The binder covers a surface of a transcription factor IIS-like protein where nonpolar side chains from strands and loops lie beside helices rich in lysine and arginine. It is a 92-residue minibinder with three helices.

Target sequence: MAAFWLGTIKNMIDVKVICDACDKEIITESIVIQEERFADGLINAFFVCSSCGKKHHLLYHDDKTKELQAKIQACDDIHQKAKKKALVRKLKARLDQINNRV

Starting binder: NDDDLYLKFRIFAKLIRWSMLAQYKRQAREAGNLDDETVRRVDRRLKRAQNRILREYEASLMNIDDDAEKERTAARAVQRMKREFARIIARA

Here is the predicted structure of the unmutated complex.
């Protein structure tokens, strides 16, 4: 099962986080994004409050979005810009579909 | 790696929305005003603003080739999102 996002997500923004179950501050540098996979191929990206253990959902994605990410990563930024843009549109549309179901 | 930037931005947007909603709930509870329907209404407004800012961010990325500019655009979108969420919460 592929691990991704963990270290790089921590570095993008500094956000004060208060756990809504235990009211303790979660230091954003300590947030570890984890994944759990369901039988139907749905993947939940989440983190766990280090104080109380509550699981906090962040984003659903699936095997198709992972395939799209791999295709995007394989694109040459100079010679395949249009292909990369089309794949990013597909990725956005798929993520919107998955996350709007809730 | 810039191929991950859109997904990273989606994750950070959700984290910001979740965090600011949690702060609102705490403030409302301390004031004795916590109401589930109001919380859902506030979160719907936050979600609409998040989705609008995500759409604007995606449109901007389609026209930016420079990686440093992509990251600056993401940072500006994050700050815009924080300001919009604060405004929505203040009106609740």
């Amino acid at each position: 099962m592929a691990a991704f996002w963990l270290g790089t997500i921590k570095n993008m923004i500094d956000v004060k986080v208060i756990c809504d179950a235990c009211d303790k501050e979660i230091i954003t540098e300590s947030i570890v994004i984890q994944e759990e996979r369901f039988a139907d191929g749905l993947i939940n990206a989440f983190f766990v409050c280090s104080s109380c253990g509550k699981k906090h959902h962040l984003l659903y994605h699936d095997d198709k979005t992972k395939e799209l990410q791999a295709k995007i990563q394989a694109c040459d930024d100079i010679h395949q810009k249009a292909k990369k843009k089309a794949l990013v549109r597909k990725l956005k549309a798929r993520l919107d579909q998955i996350n709007n179901r809730v | 790696n810039d191929d991950d930037l859109y997904l990273k931005f989606r994750i950070f947007a959700k984290l910001i929305r979740w965090s600011m909603l949690a702060q609102y709930k705490r403030q409302a509870r301390e004031a004795g005003n916590l109401d589930d329907e109001t919380v859902r209404r506030v979160d719907r407004r936050l979600k609409r603003a998040q989705n609008r800012i995500l759409r604007e961010y995606e449109a901007s990325l389609m026209n930016i080739d420079d990686d440093a500019e992509k990251e600056r655009t993401a940072a500006r979108a994050v700050q815009r999102m924080k300001r919009e969420f604060a405004r929505i919460i203040a009106r609740a």

All structures and effects here come from computer predictions, and none is measured. Each candidate is made from the parent, the best design so far, and compared with it.

## Candidate 1: position 19

Can I order Ser19→Ala without worrying about losing binding?

Result: Yes, binding is predicted to improve. In the binder's first helix, Ser19 touches target Val17 and hydrogen-bonds to the backbone of target Lys16. Alanine keeps only the Val17 contact, so the bond appears dispensable; alanine's preference for helices may explain the gain. This becomes the parent.

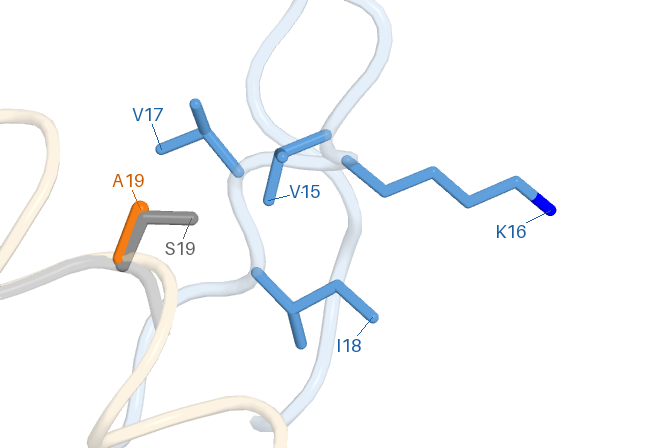
Ser19→Ala beside target Lys16 and Val17, with the old side chain gray, the new one orange and target residues blue. The close-ups each come from a single predicted structure, whose polar contacts are dashed; some don't hold up in repeat predictions, and the text doesn't count them.

## Candidate 2: position 18

Is the interaction likely to be reinforced by Trp18→Tyr?

Result: No, it is predicted to stay about as it is. Both first-helix rings rest against target Val17, Phe47 and His56. Tyrosine gives up packing with target Ile18 and Cys19 but hydrogen-bonds to His56 and the loop backbone, apparently an even trade.

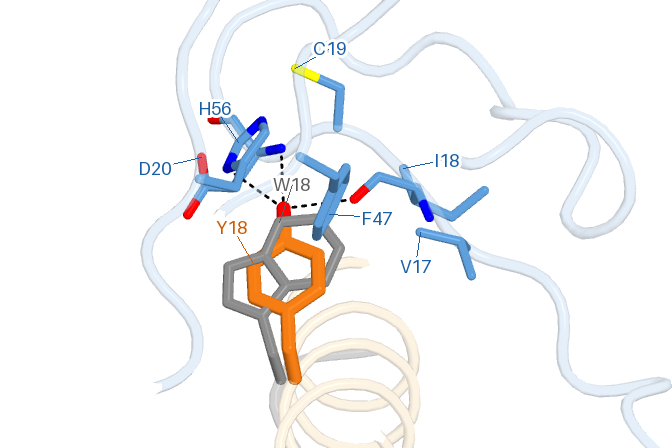
Trp18→Tyr among target Val17, Ile18, Phe47 and His56.

## Candidate 3: position 27

Is Gln27→Arg worth synthesizing if my goal is tighter binding?

Result: Probably not; predicted binding looks unchanged. Neither side chain makes lasting contact with the target from this part of the first helix, so the added charge has no evident partner.

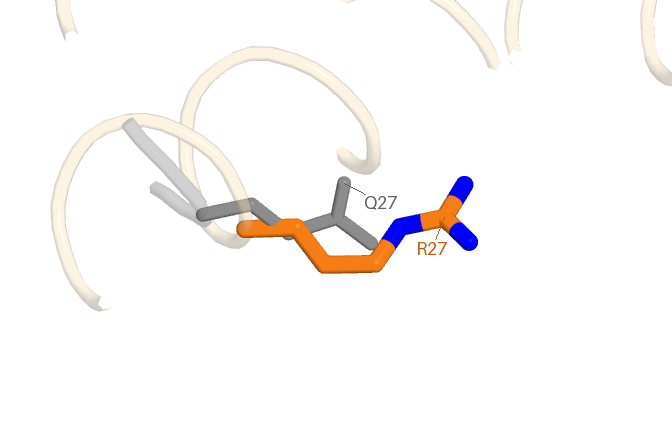
Gln27→Arg, with no target residue near enough to draw.

## Candidate 4: position 7

Before Leu7→Met goes on the order sheet, does it hurt binding?

Result: No, it is predicted to help. Early in the first helix, both residues sit against target His61, Gln69 and Leu95. Flexible methionine may fit this partly polar site more comfortably, though the contacts do not explain the gain. The mutation is carried forward.

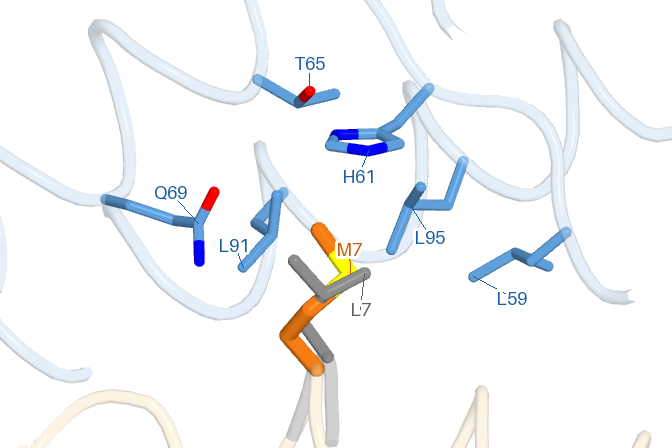
Leu7→Met near target His61, Gln69 and Leu95.

## Candidate 5: position 12

With Phe12→Gln, is binding tightened or loosened?

Result: Loosened, according to the prediction. From the first helix, Phe12 lies across target Trp5, Thr8, Ile9 and Met12. Glutamine reaches only Thr8, and a hydrogen bond to its backbone seems poor compensation for the lost nonpolar packing.

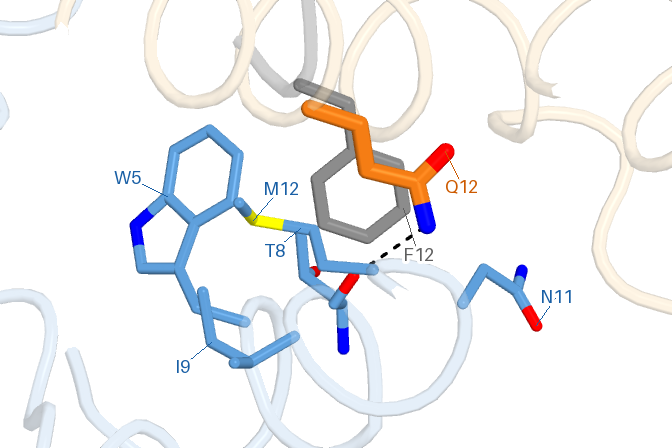
Phe12→Gln beside target Trp5, Thr8, Ile9 and Met12.

## Candidate 6: position 11

What would you anticipate from Ile11→Gln?

Result: A large decline in predicted binding. Ile11, in the first helix, nestles among target Trp5, Ile33 and Leu59. Glutamine loses Trp5 and puts an amide against the other two, probably a costly place to bury a polar group.

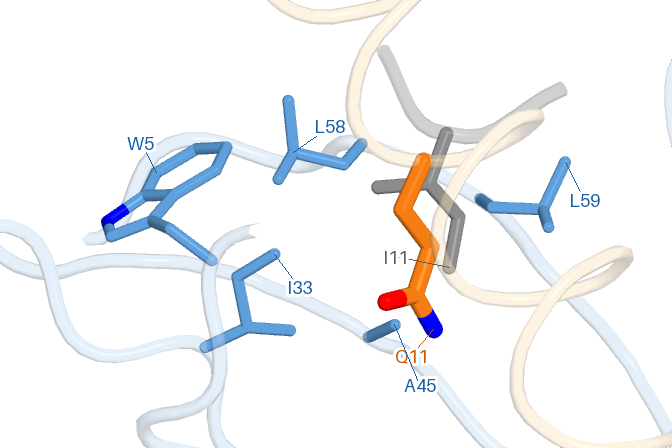
Ile11→Gln among target Trp5, Ile33 and Leu59.

## Candidate 7: positions 14, 50 and 75

Can I order Lys14→Ala + Gln50→Glu + Ala75→Arg without losing binding?

Result: Yes, binding is expected to improve. Ala14 still touches target Leu58 but lacks lysine's hydrogen bond to its backbone. In the second helix, Glu50 forms a salt bridge with target Arg101, where glutamine had no regular partner. In the third, Arg75 lies against target Met12, which alanine only grazed. No single mutation can be credited, and all three enter the parent.

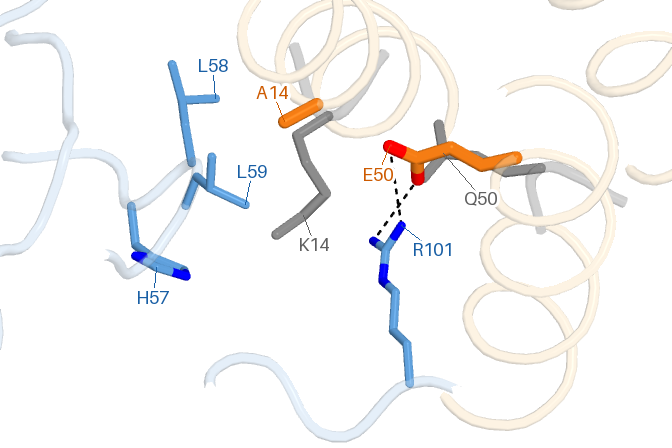
Lys14→Ala + Gln50→Glu near target Leu58 and Arg101.

## Candidate 8: position 16

Is the interaction likely to be reinforced by Ile16→Leu?

Result: No, the model leaves it much the same. Isoleucine in the first helix only brushes target Val15, while leucine meets both Ile13 and Val15. Either nonpolar shape seems adequate beside this loop.

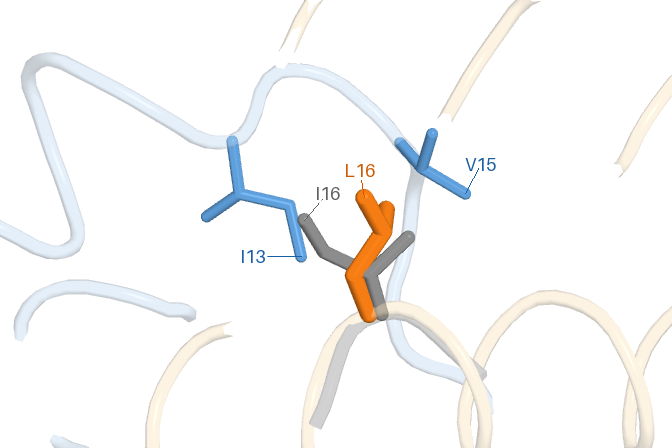
Ile16→Leu next to target Ile13 and Val15.

## Candidate 9: positions 2, 14 and 54

Is Asp2→Glu + Ala14→Glu + Leu54→Asn worth synthesizing for tighter binding?

Result: Probably not; computed binding holds about level. Glu14 keeps target Leu58, adds Leu59 and pairs with Arg101. Binder positions 2, in the opening loop, and 54, in the second helix, lose faint contacts with target Gln73 and Arg101 respectively. The effects may be small or may cancel.

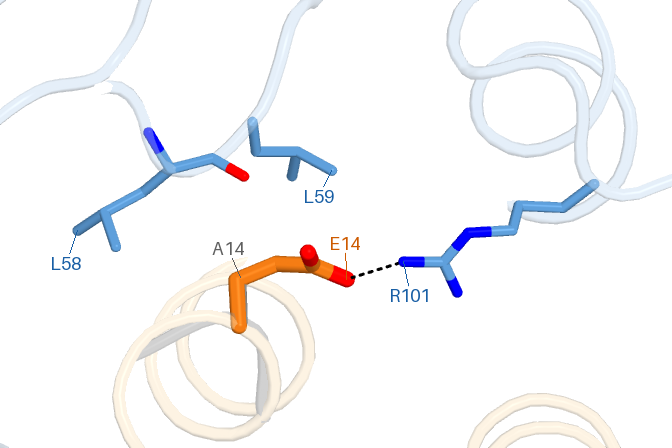
Ala14→Glu near target Leu58, Leu59 and Arg101.

## Candidate 10: position 5

Before I order Leu5→Tyr, does it hurt binding?

Result: No, it is predicted to be essentially neutral. Neither residue engages the target consistently from this first-helix position, so the larger ring appears to add no useful surface.

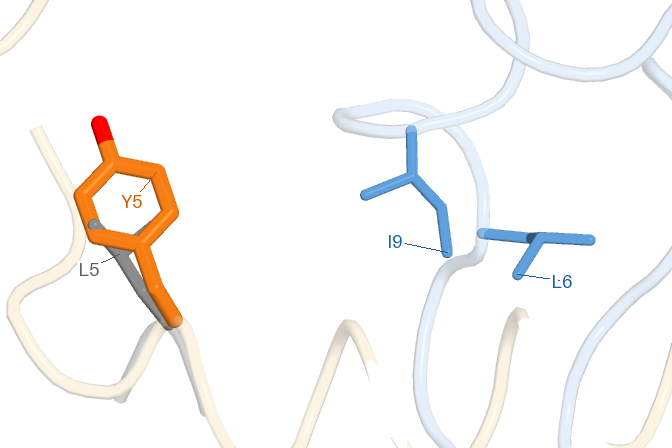
Leu5→Tyr with target Leu6 and Ile9.

## Candidate 11: position 50

With Glu50→Trp, is binding tightened or loosened?

Result: Seemingly neither, in the model. Tryptophan gives up the salt bridge to target Arg101 and hardly reaches that residue. Binder Glu58 pairs with Arg101 instead, which may cover the loss.

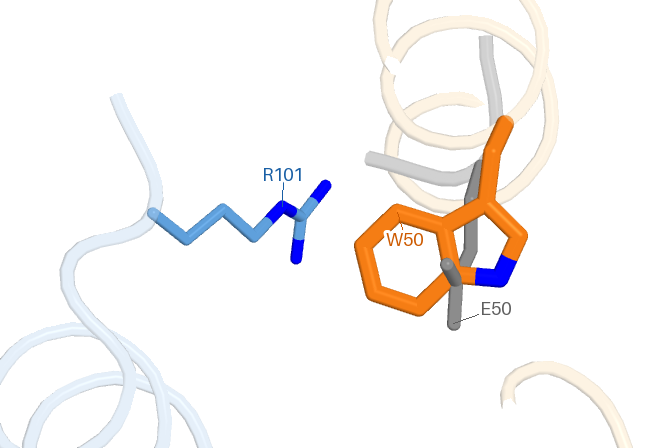
Glu50→Trp beside target Arg101.

## Candidate 12: position 15

What would you anticipate from Leu15→Arg?

Result: A decline in predicted binding. Midway along the first helix, Leu15 fits against target Ile31, Phe47 and Leu58. Arginine retains only Ile31, and its charge is presumably ill suited to this oily patch.

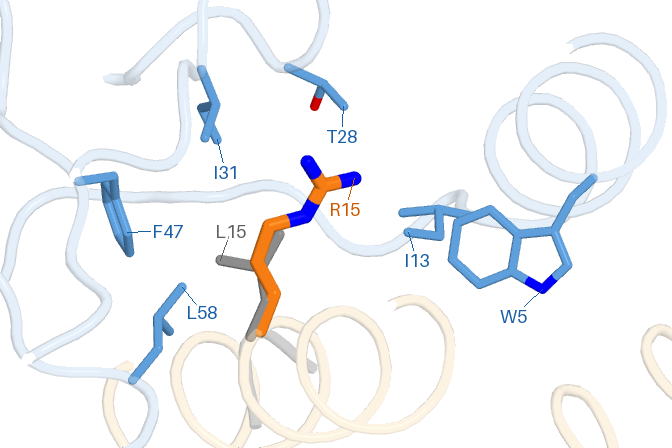
Leu15→Arg among target Ile31, Phe47 and Leu58.

## Candidate 13: position 25

Can I order Lys25→Ser without worrying about losing binding?

Result: No, binding is expected to drop. Late in the first helix, Lys25 forms a salt bridge with Asp20 in a target loop. Short, uncharged serine makes no lasting contact, suggesting that the charge pair matters.

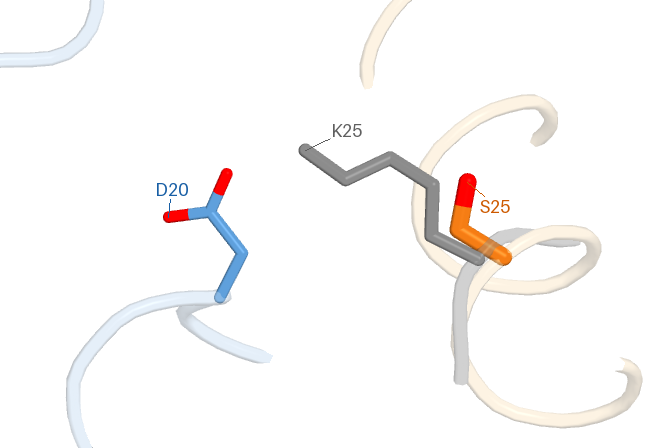
Lys25→Ser near target Asp20.

## Candidate 14: positions 8, 11 and 14

Is the interaction likely to be reinforced by Lys8→Leu + Ile11→Trp + Ala14→Phe?

Result: No, it is predicted to be severely undermined. Leu8 meets target Trp5, whereas lysine skimmed Phe4. Trp11 adds target Ala45 and Leu59 to the existing Ile33 contact, and Phe14 stays on Leu58. Yet binder Tyr6 and Trp18 each lose a contact. The extra bulk may crowd the first helix, but no one mutation can be blamed.

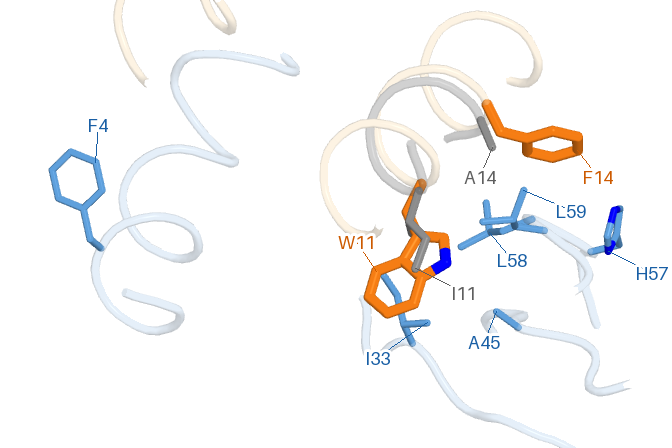
Ile11→Trp + Ala14→Phe near target Ile33, Ala45, Leu58 and Leu59.

## Candidate 15: position 55

Is Arg55→Gln worth synthesizing for tighter binding?

Result: Probably not; modelled binding is about the same. Both second-helix residues touch target Lys92. Glutamine removes a positive charge beside it and adds a hydrogen bond, with no evident benefit.

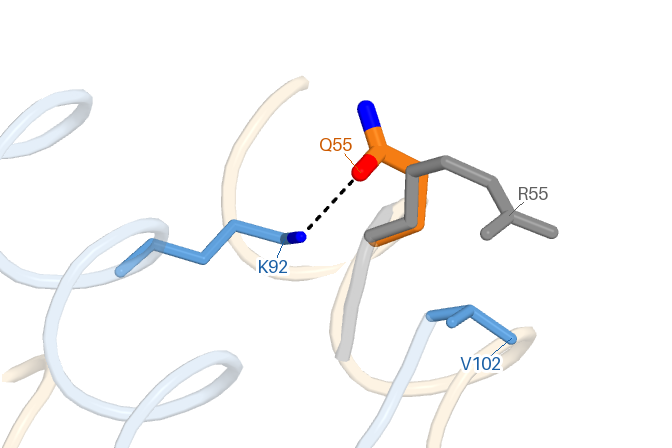
Arg55→Gln beside target Lys92.

## Candidate 16: position 10

Before Arg10→Lys goes on the order sheet, does it hurt binding?

Result: Yes, predicted binding suffers. From the first helix, Arg10 rests on target Leu59 and Leu95 and forms a salt bridge with Asp96. Lysine keeps only Leu59, so positive charge alone seems insufficient without arginine's reach and broad tip.

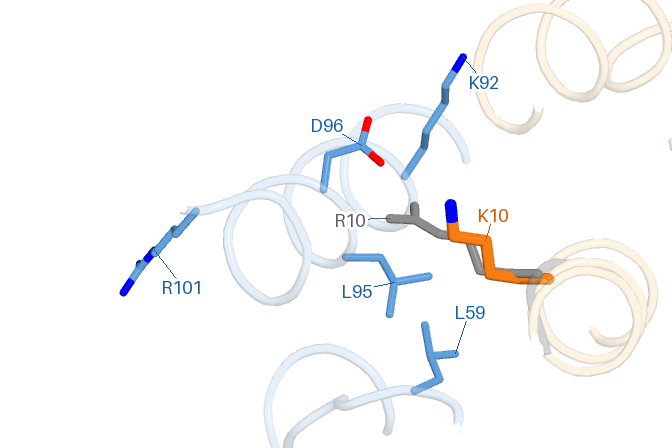
Arg10→Lys among target Leu59, Leu95 and Asp96.

## Candidate 17: position 54

With Leu54→Asp, is binding tightened or loosened?

Result: Tightened, by the look of the prediction. Leucine scarcely meets target Arg101, whereas aspartate forms salt bridges with both Lys92 and Arg101. These apparently outweigh repulsion from nearby target Asp96. This becomes the parent.

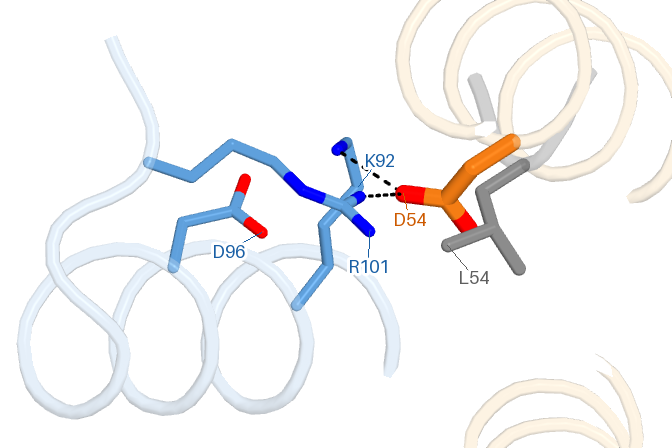
Leu54→Asp near target Lys92, Asp96 and Arg101.

## Candidate 18: position 10

What would you anticipate from Arg10→Tyr?

Result: A decline in computed binding. Tyrosine touches target Leu59, Leu95 and Arg101 and removes a positive charge near Lys92 and Arg101. However, it offers Asp96 only a hydrogen bond. As with lysine, losing that salt bridge is a plausible cause.

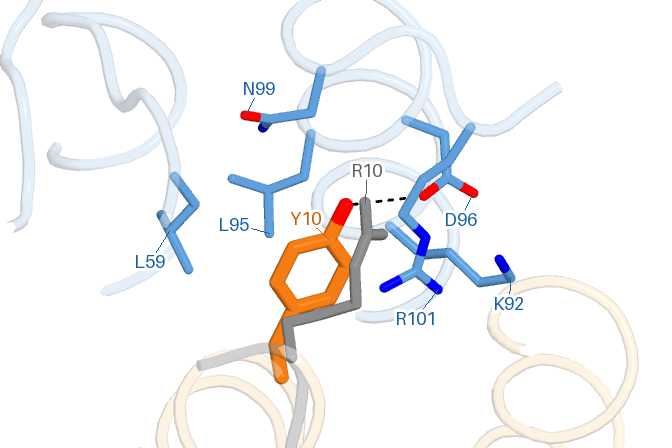
Arg10→Tyr among target Leu59, Leu95, Asp96 and Arg101.

## The best design

Candidate 17 is the best overall and is predicted to bind far better than the start, with a confidently modelled interface. It carries Leu7→Met + Lys14→Ala + Ser19→Ala + Gln50→Glu + Leu54→Asp + Ala75→Arg.

Final binder: NDDDLYMKFRIFAALIRWAMLAQYKRQAREAGNLDDETVRRVDRRLKRAENRIDREYEASLMNIDDDAEKERTARRAVQRMKREFARIIARA

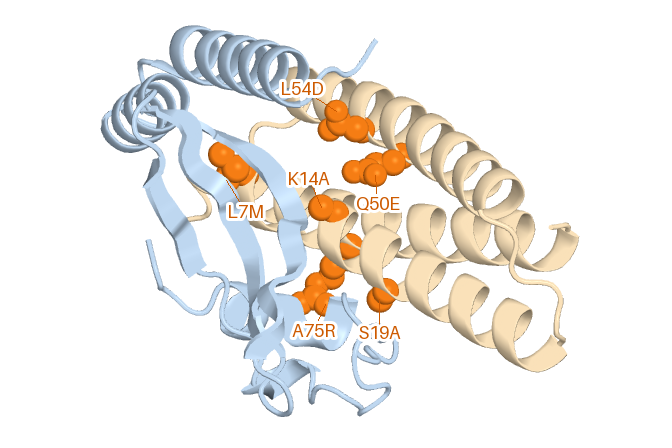
The final complex, with the target pale blue, the binder pale orange and the side chains that differ from the start as orange spheres.

## What this target wants

The predictions favor a nonpolar core on the binder's first helix: Ile11 against target Ile33, Phe12 against Trp5 and Ile9, and Leu15 against Ile31, Phe47 and Leu58. Around it, they prefer methionine at binder position 7 and alanine at 19, and accept tryptophan or tyrosine at 18 and isoleucine or leucine at 16.

They also favor well-placed charges: binder Arg10 for target Asp96, Lys25 for target Asp20, and Asp54 for target Lys92 and Arg101. Binder Glu50 appears replaceable, and the mutations tried at 5, 27 and 55 change little.

The models argue against polar or charged side chains at binder positions 11, 12 and 15, against giving up the salt bridges at 10 and 25, and against installing Leu8, Trp11 and Phe14 together.